Biochemist: The target is a SET domain-containing protein-lysine N-methyltransferase, with this sequence: MDVSTYISQKGKKGAKSKIEGRGLLAVKPIKKGEIVAIKGGHIIDWETLKKHEKLIGASYLQIADDFILAPLTKSEIDKVMMFLNHSCSPNVGVRGEITFVAMRDIKAGEELTIDYAMIDDNNYRMKCSCGARNCRKVVTGKDWKRKDLQRKYGNYFSTFLLAKIKREK

The starting nanobody, numbered sequentially along its chain, is: EVQLVESGGGLVQAGGSLRLSCAASGSIYRINEMGWYRQAPGKQRVVVASIGFLGTTDYSNSVKGRFTISRDNAKNTVYLQMNSLKPEDTAVYYCWLLSPNAGEYWGQGTQVTVSS

Co-folded model of the target and the binder:
């Protein structure tokens, strides 16, 4: 059974990124609401991620407090990756846990990006140089708690984060 | 473009200490692993220490108990605290990182020389 991530035929994964490295690029116009990716991988827990830390590293998607989608072999890494880079001014959001959708109309040639605030609840911190005017400079696994981002992204957070946001109100 | 910039090398007497640091410049997200390799004259480049995304460390047997690796993900910086230095630790030390998105990156190296 193949654990590959689905990428829309309107997107090209692994393309040169303006942010750095490889990204996900729109090669055709994408309308608001269209699915751009559906994340594949193995369902694992944090303990298993730690055992495979060198292989997996940051190549995972959190889908619940205790569960993650990730590759488990070297050959799976590129198959599972969405190449969906972080931006503090993103154009992609989440529907459910694993479905990624355009939050607005996207022109051919634009890089598809997501704010990791919509997918993470963990203790990770990372430097951000996404180039956006409103760049936070440091992105954390607790950014979902920020009220400004909650207003900005609305229902585009992953479902497990939406539940947390609702409980804190 | 990502660049790795090492600092902290130099000349030190046996038994002394040095602290290496390496900062990744440019836009790079979620680095899987960072670490240090070294290459002594006439020898192959070999791993010294590595640290994973979640903080799990690995050390070569020759440096265990003497060297400590750490990382600061908010700065994309890795550190190597080298204590109880021996002449055998003399080498060019290379910073290294692995990004799932962008592949491997190497620094230009910094010389560490341990005199007796």
């Amino acid at each position: 059974m193949d654990v590959s991530t689905y990428i829309s035929q309107k997107g090209k994964k692994g393309a040169k990124s303006k942010i750095e490295g490889r990204g996900l690029l729109a090669v055709k116009p994408i309308k608001k609401g269209e699915i751009v990716a559906i994340k594949g991988g193995h369902i694992i827990d944090w303990e298993t991620l730690k055992k495979h830390e060198k292989l997996i590293g940051a190549s995972y998607l959190q889908i619940a407090d205790d569960f993650i989608l990730a590759p488990l072999t070297k050959s799976e890494i590129d198959k599972v990756m969405m190449f969906l880079n972080h931006s503090c001014s993103p154009n992609v959001g989440v529907r459910g846990e694993i479905t990624f959708v355009a939050m607005r109309d996207i022109k051919a040639g634009e890089e598809l990006t997501i704010d990791y605030a919509m997918i993470d609840d963990n203790n990770y911190r990372m430097k951000c140089s996404c180039g956006a005017r409103n760049c936070r400079k440091v992105v954390t696994g607790k950014d979902w708690k920020r009220k400004d981002l909650q207003r900005k992204y609305g229902n585009y957070f992953s479902t497990f984060l939406l539940a947390k946001i609702k409980r804190e109100k | 473009e990502v660049q790795l910039v090492e600092s902290g090398g130099g000349l030190v007497q046996a038994g002394g200490s040095l602290r290496l640091s390496c900062a990744a410049s440019g836009s790079i997200y979620r680095i899987n692993e960072m670490g240090w390799y070294r290459q002594a004259p006439g020898k192959q480049r070999v791993v010294v220490a590595s640290i994973g995304f979640l903080g799990t460390t690995d050390y070569s047997n020759s440096v265990k108990g003497r060297f400590t690796i750490s990382r600061d993900n908010a700065k994309n910086t890795v550190y190597l605290q080298m204590n109880s230095l021996k002449p055998e630790d003399t080498a060019v030390y290379y910073c290294w990182l692995l990004s799932p998105n962008a592949g491997e990156y190497w620094g230009q190296g910094t010389q560490v020389t341990v005199s007796s």

Structural biologist: All the structures and binding effects we discuss are computed, not measured.

Biochemist: What does Pro100Trp do in the nanobody's CDR3?

Structural biologist: The modelled interaction gets stronger. Proline lies against the target's Met81, with a backbone hydrogen bond to Arg22. Tryptophan gives up that bond but covers Ala58, Met81 and Phe83, a nonpolar patch that probably suits its broad ring. This variant becomes the working design.

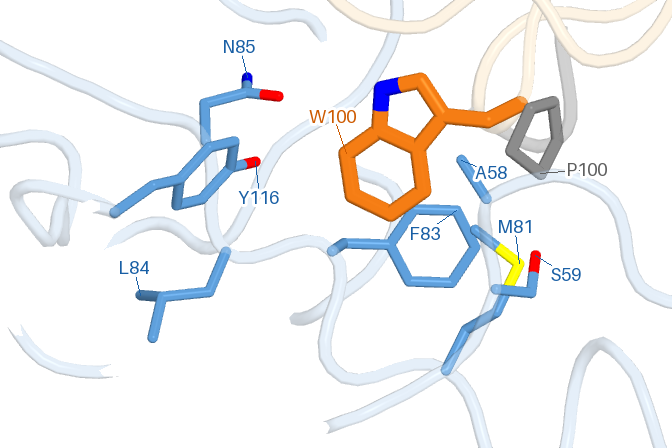
Pro100Trp near the target's Ala58, Met81 and Phe83, with the old side chain gray, the new one orange and target residues blue. Dashes in these pictures mark polar contacts in a single prediction; some don't hold up in repeat predictions, and the text doesn't count them.

Biochemist: And Gly52Leu, in CDR2?

Structural biologist: It ranks higher, so we keep it. Glycine only grazes the target's helical Glu53 and Lys54, whereas leucine rests against both. Charged residues have nonpolar stems, and covering them may outweigh the losses nearby, which include a hydrogen bond from the binder's Ser50 to Lys54.

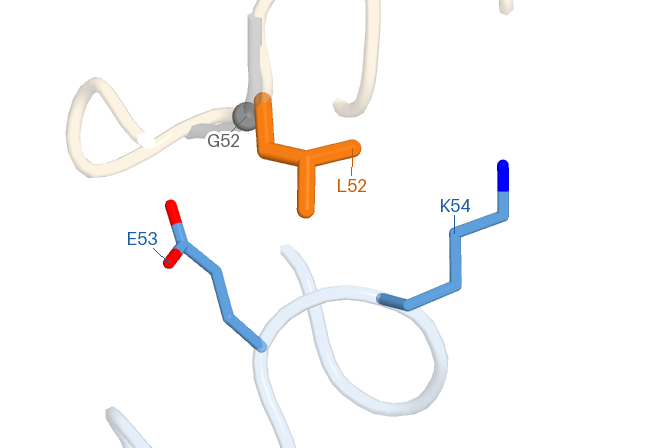
Gly52Leu beside the target's Glu53 and Lys54.

Biochemist: How does Arg30Lys fare in CDR1?

Structural biologist: Predicted binding is about the same, and the working design keeps arginine. Both side chains lie against the target's Ala58, Tyr116 and Tyr124. Lysine loses the salt bridge to Asp120 but reaches Met126, so either the two changes offset each other or the bridge contributes little.

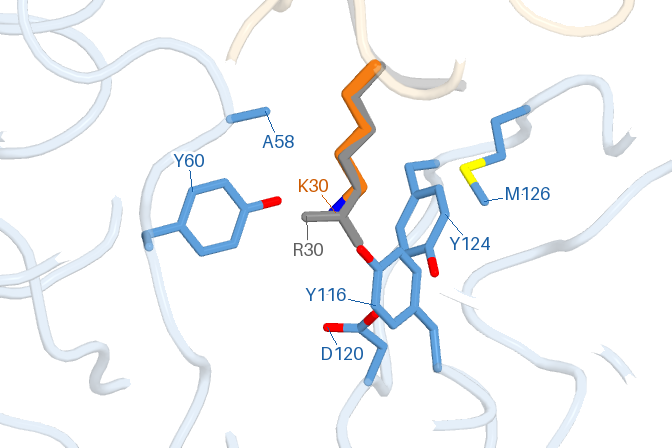
Arg30Lys among the target's Ala58, Tyr116, Asp120, Tyr124 and Met126.

Biochemist: What about Asn101Tyr in CDR3?

Structural biologist: That is expected to hurt, so asparagine stays. It hydrogen-bonds to the target's Asn85 and the Arg22 backbone while touching Phe83. Tyrosine leans on Arg22, Met81 and Phe83 without those bonds, and the binder's Ser27 loses its hold on Ile19 and Ser129. Extra bulk seems a poor substitute for well-placed polar groups.

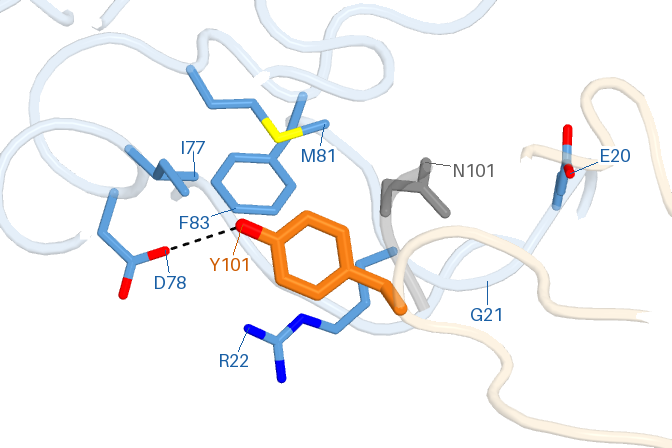
Asn101Tyr near the target's Arg22, Met81 and Phe83.

Biochemist: Suppose we make Asp58Phe in CDR2?

Structural biologist: The ranking hardly moves, and we leave it out. The binder's Asp58 forms a salt bridge with the target's Lys54 in the starting model, but has no lasting contact in the working design. Phenylalanine finds no partner either.

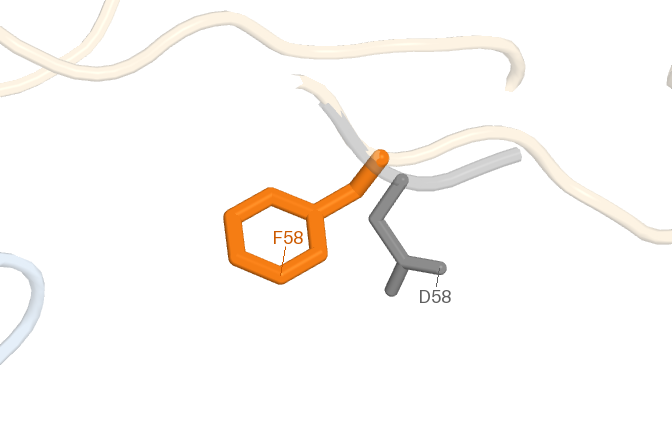
Asp58Phe, with no target residue close enough to draw.

Biochemist: What happens with Gly26Leu in CDR1?

Structural biologist: Predicted binding is weaker, so glycine remains. It just brushes the target's Ser129, while leucine settles against Glu20. Despite some new CDR3 contacts, the binder's Ser27 and Tyr29 stop packing against Ile19, and Tyr29 loses its hydrogen bond to the His86 backbone. Glycine's flexibility may let these neighbours sit properly.

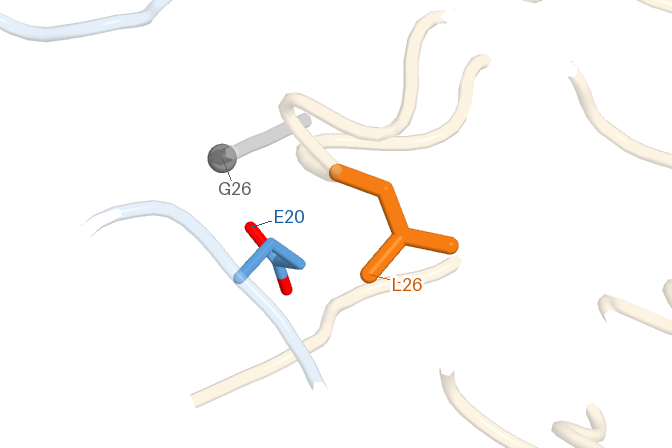
Gly26Leu next to the target's Glu20.

Biochemist: And Asn101Ser, back in CDR3?

Structural biologist: This variant ranks lower and is set aside. Serine has a backbone hydrogen bond with the target's Arg22, but lacks asparagine's contacts with Asn85 and Phe83. The binder's Arg30 also parts from Asp120 and Tyr124. Since both serine and tyrosine lose the side-chain hydrogen bonds, the length and shape of asparagine's amide probably matter.

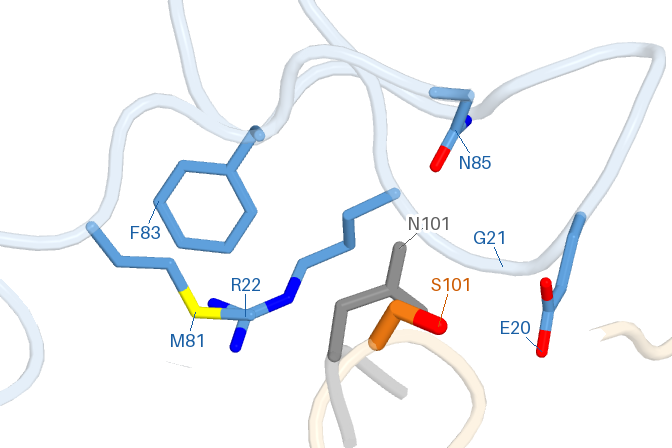
Asn101Ser near the target's Arg22, Phe83 and Asn85.

Biochemist: Where does Ser99Glu, in the same loop, leave us?

Structural biologist: With a weaker modelled interaction, so we retain serine. It has no consistent target contact at this stage, whereas glutamate presses against the target's Glu20, bringing negative charges together. Repulsion is a plausible cause. Other contacts shift too, with the binder's Ser27 releasing Ile19 and Ser129.

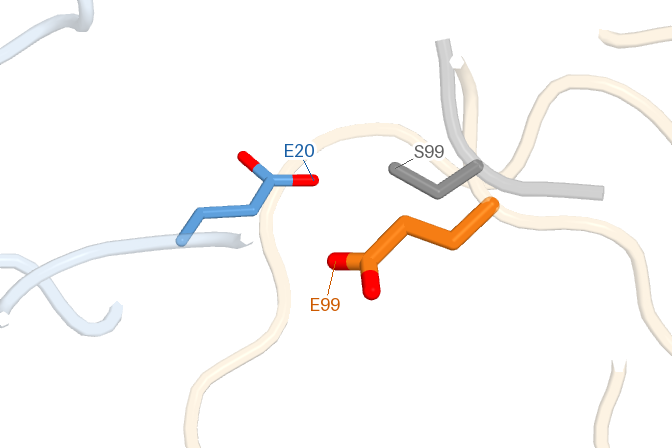
Ser99Glu beside the target's Glu20.

Biochemist: What does Leu54Ile do in CDR2?

Structural biologist: It is expected to hurt, and we don't adopt it. Leucine nestles against Leu49, Lys50 and Glu53 on the target's helix, and its backbone hydrogen-bonds to the latter two. Isoleucine keeps Leu49 and Glu53 but loses Lys50, as does the binder's Thr56. Branching closer to the backbone may spoil the fit.

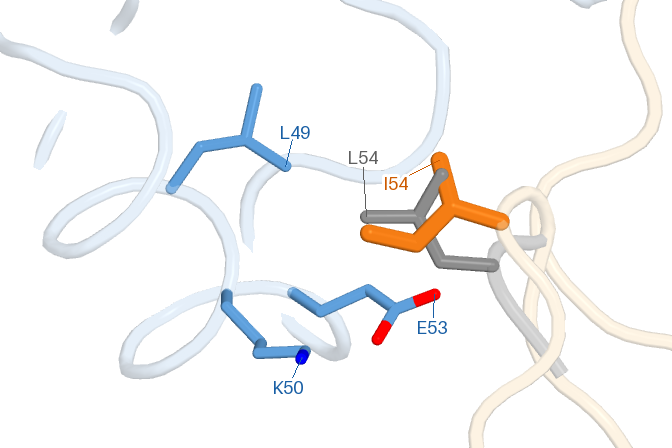
Leu54Ile against the target's Leu49, Lys50 and Glu53.

Biochemist: And its neighbour, Phe53Pro?

Structural biologist: The modelled interaction weakens, so phenylalanine stays. Its ring spans the target's Gly57, Ala58, Tyr60 and Tyr124, while proline reaches only Glu53. The binder's Gly55 and Thr56 also lose hydrogen bonds to the helix. Both the missing aromatic surface and a stiffer backbone could contribute.

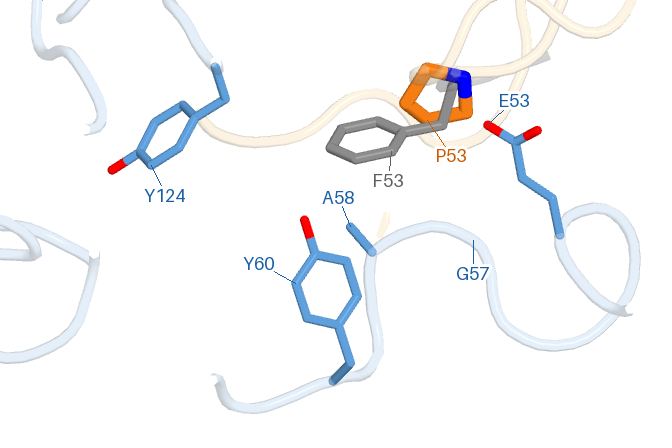
Phe53Pro near the target's Glu53, Gly57, Ala58, Tyr60 and Tyr124.

Biochemist: How about Leu54Met in CDR2?

Structural biologist: It ranks about level with the working design, which keeps leucine. Methionine reproduces the packing against the target's Leu49, Lys50 and Glu53, along with the backbone hydrogen bonds. Like leucine, and unlike isoleucine, it is unbranched at its first side-chain carbon, which may be what this spot requires.

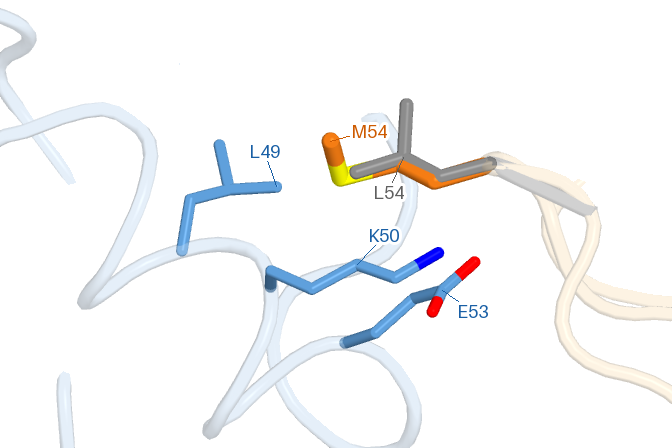
Leu54Met against the target's Leu49, Lys50 and Glu53.

Biochemist: And Leu54Pro?

Structural biologist: Predicted binding is far weaker, and the variant is dropped. No reliable bound arrangement emerges, so I can't compare contacts. Proline restricts the backbone and has no amide hydrogen to donate, which could disrupt a loop whose backbone bonds to the target's Lys50 and Glu53.

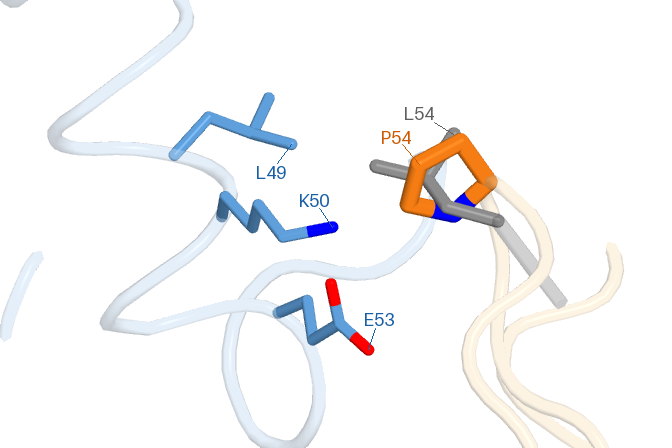
Leu54Pro with the target's Leu49, Lys50 and Glu53.

Biochemist: What if we combine Ser27Lys in CDR1 with Leu52Glu and Thr56Asp in CDR2?

Structural biologist: The variant ranks far lower, so none is carried forward. In the working design, Ser27 hydrogen-bonds to the backbone of the target's Ile19 and Ser129, Leu52 covers Glu53 and Lys54, and Thr56 bonds to Lys50 and Glu53. The variant's placement is too uncertain to read. New acids near Glu53 might be repelled, but no single mutation can be blamed.

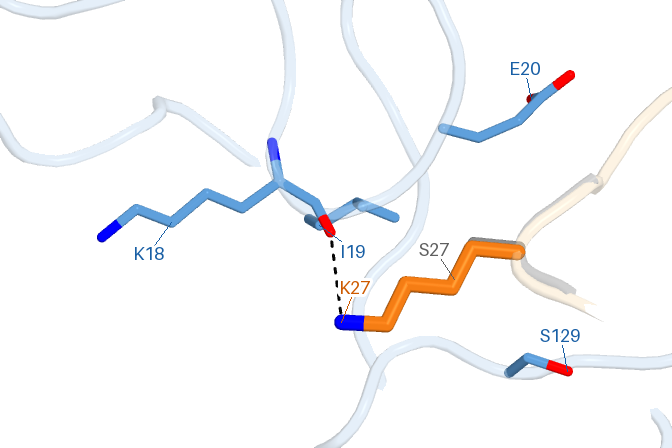
Ser27Lys near the target's Lys18, Ile19, Glu20 and Ser129.

Biochemist: And Arg30Lys and Met34Gln in CDR1, together with Leu98Lys in CDR3?

Structural biologist: That combination is expected to help, and all three enter the working design. Lys30 keeps arginine's packing against the target's Ala58, Tyr116 and Tyr124, without the Asp120 salt bridge. Binder positions 34 and 98 make no sustained target contact before or after, while Ser27 shifts its packing from Ile19 to Glu20. The contacts don't explain the gain. Arg30Lys alone is neutral, which suggests the other mutations contribute, but their roles can't be separated.

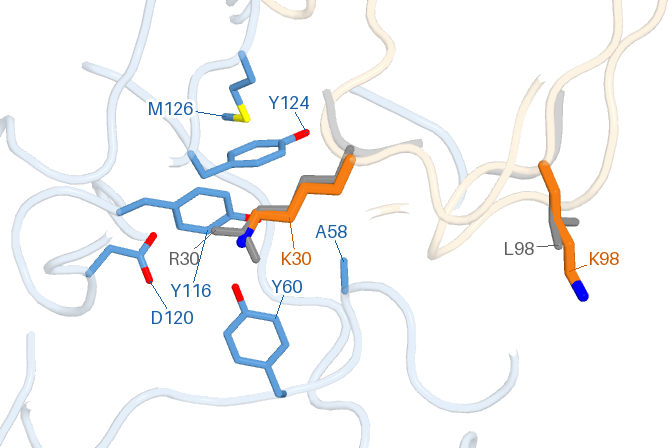
Arg30Lys and Leu98Lys, shown with target residues including Ala58, Tyr116, Asp120 and Tyr124.

Biochemist: What does Asp58Phe in CDR2 do on this background?

Structural biologist: Predicted binding is again essentially unchanged, and aspartate stays. Neither side chain engages the target consistently, so the ring presumably has nothing to rest on.

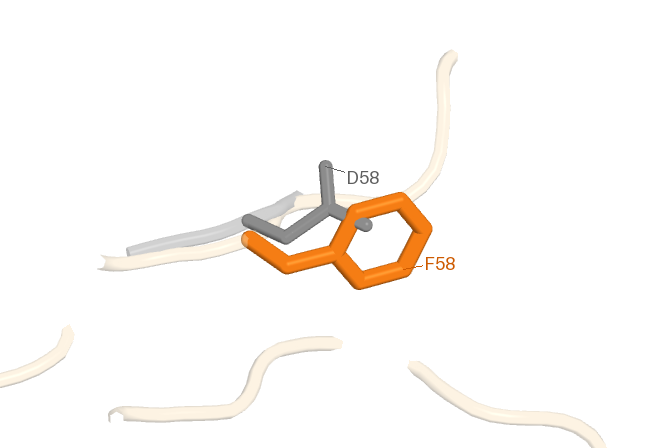
Asp58Phe, without any target residue near enough to show.

Biochemist: Which design comes out best overall?

Structural biologist: The one carrying Arg30Lys, Met34Gln, Gly52Leu, Leu98Lys and Pro100Trp. It ranks far higher than the start, though its predicted interface is only moderately confident. Its sequence is: EVQLVESGGGLVQAGGSLRLSCAASGSIYKINEQGWYRQAPGKQRVVVASILFLGTTDYSNSVKGRFTISRDNAKNTVYLQMNSLKPEDTAVYYCWLKSWNAGEYWGQGTQVTVSS

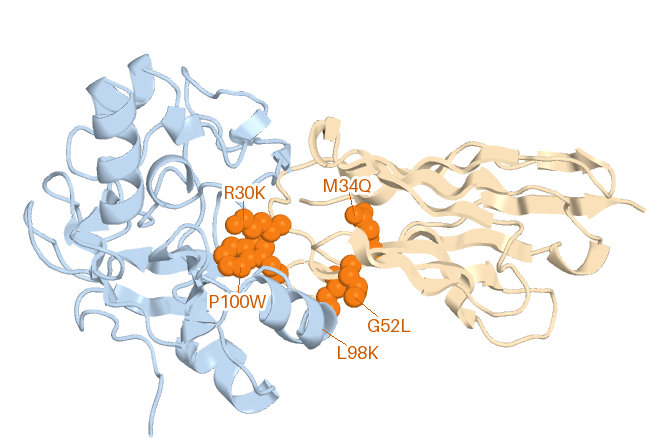
The whole final complex, with the target pale blue, the binder pale orange and side chains that differ from the start as orange spheres.

Biochemist: So what does this target want from a binder?

Structural biologist: The predictions favor nonpolar cover supported by precise hydrogen bonds. In CDR3, that means a large aromatic at 100 over the target's Ala58 and Met81, and asparagine at 101 for Arg22 and Asn85. In CDR2, they favor leucine at 52 and leucine or methionine at 54 against the target's helix, with Phe53 reaching Tyr60 and Tyr124.

In CDR1, either arginine or lysine at 30 suits the target's Tyr116 and Tyr124, and glycine is preferred to leucine at 26. The binder's Ser27 and Thr56 supply hydrogen bonds, and Tyr29 packs among the target's Ile19, His86 and Met126, though no variant isolates their contributions.

The predictions disfavor proline at binder positions 53 and 54, isoleucine at 54, tyrosine or serine at 101, and glutamate at 99 beside the target's Glu20. They also warn against added bulk that gains a contact while unseating its neighbours.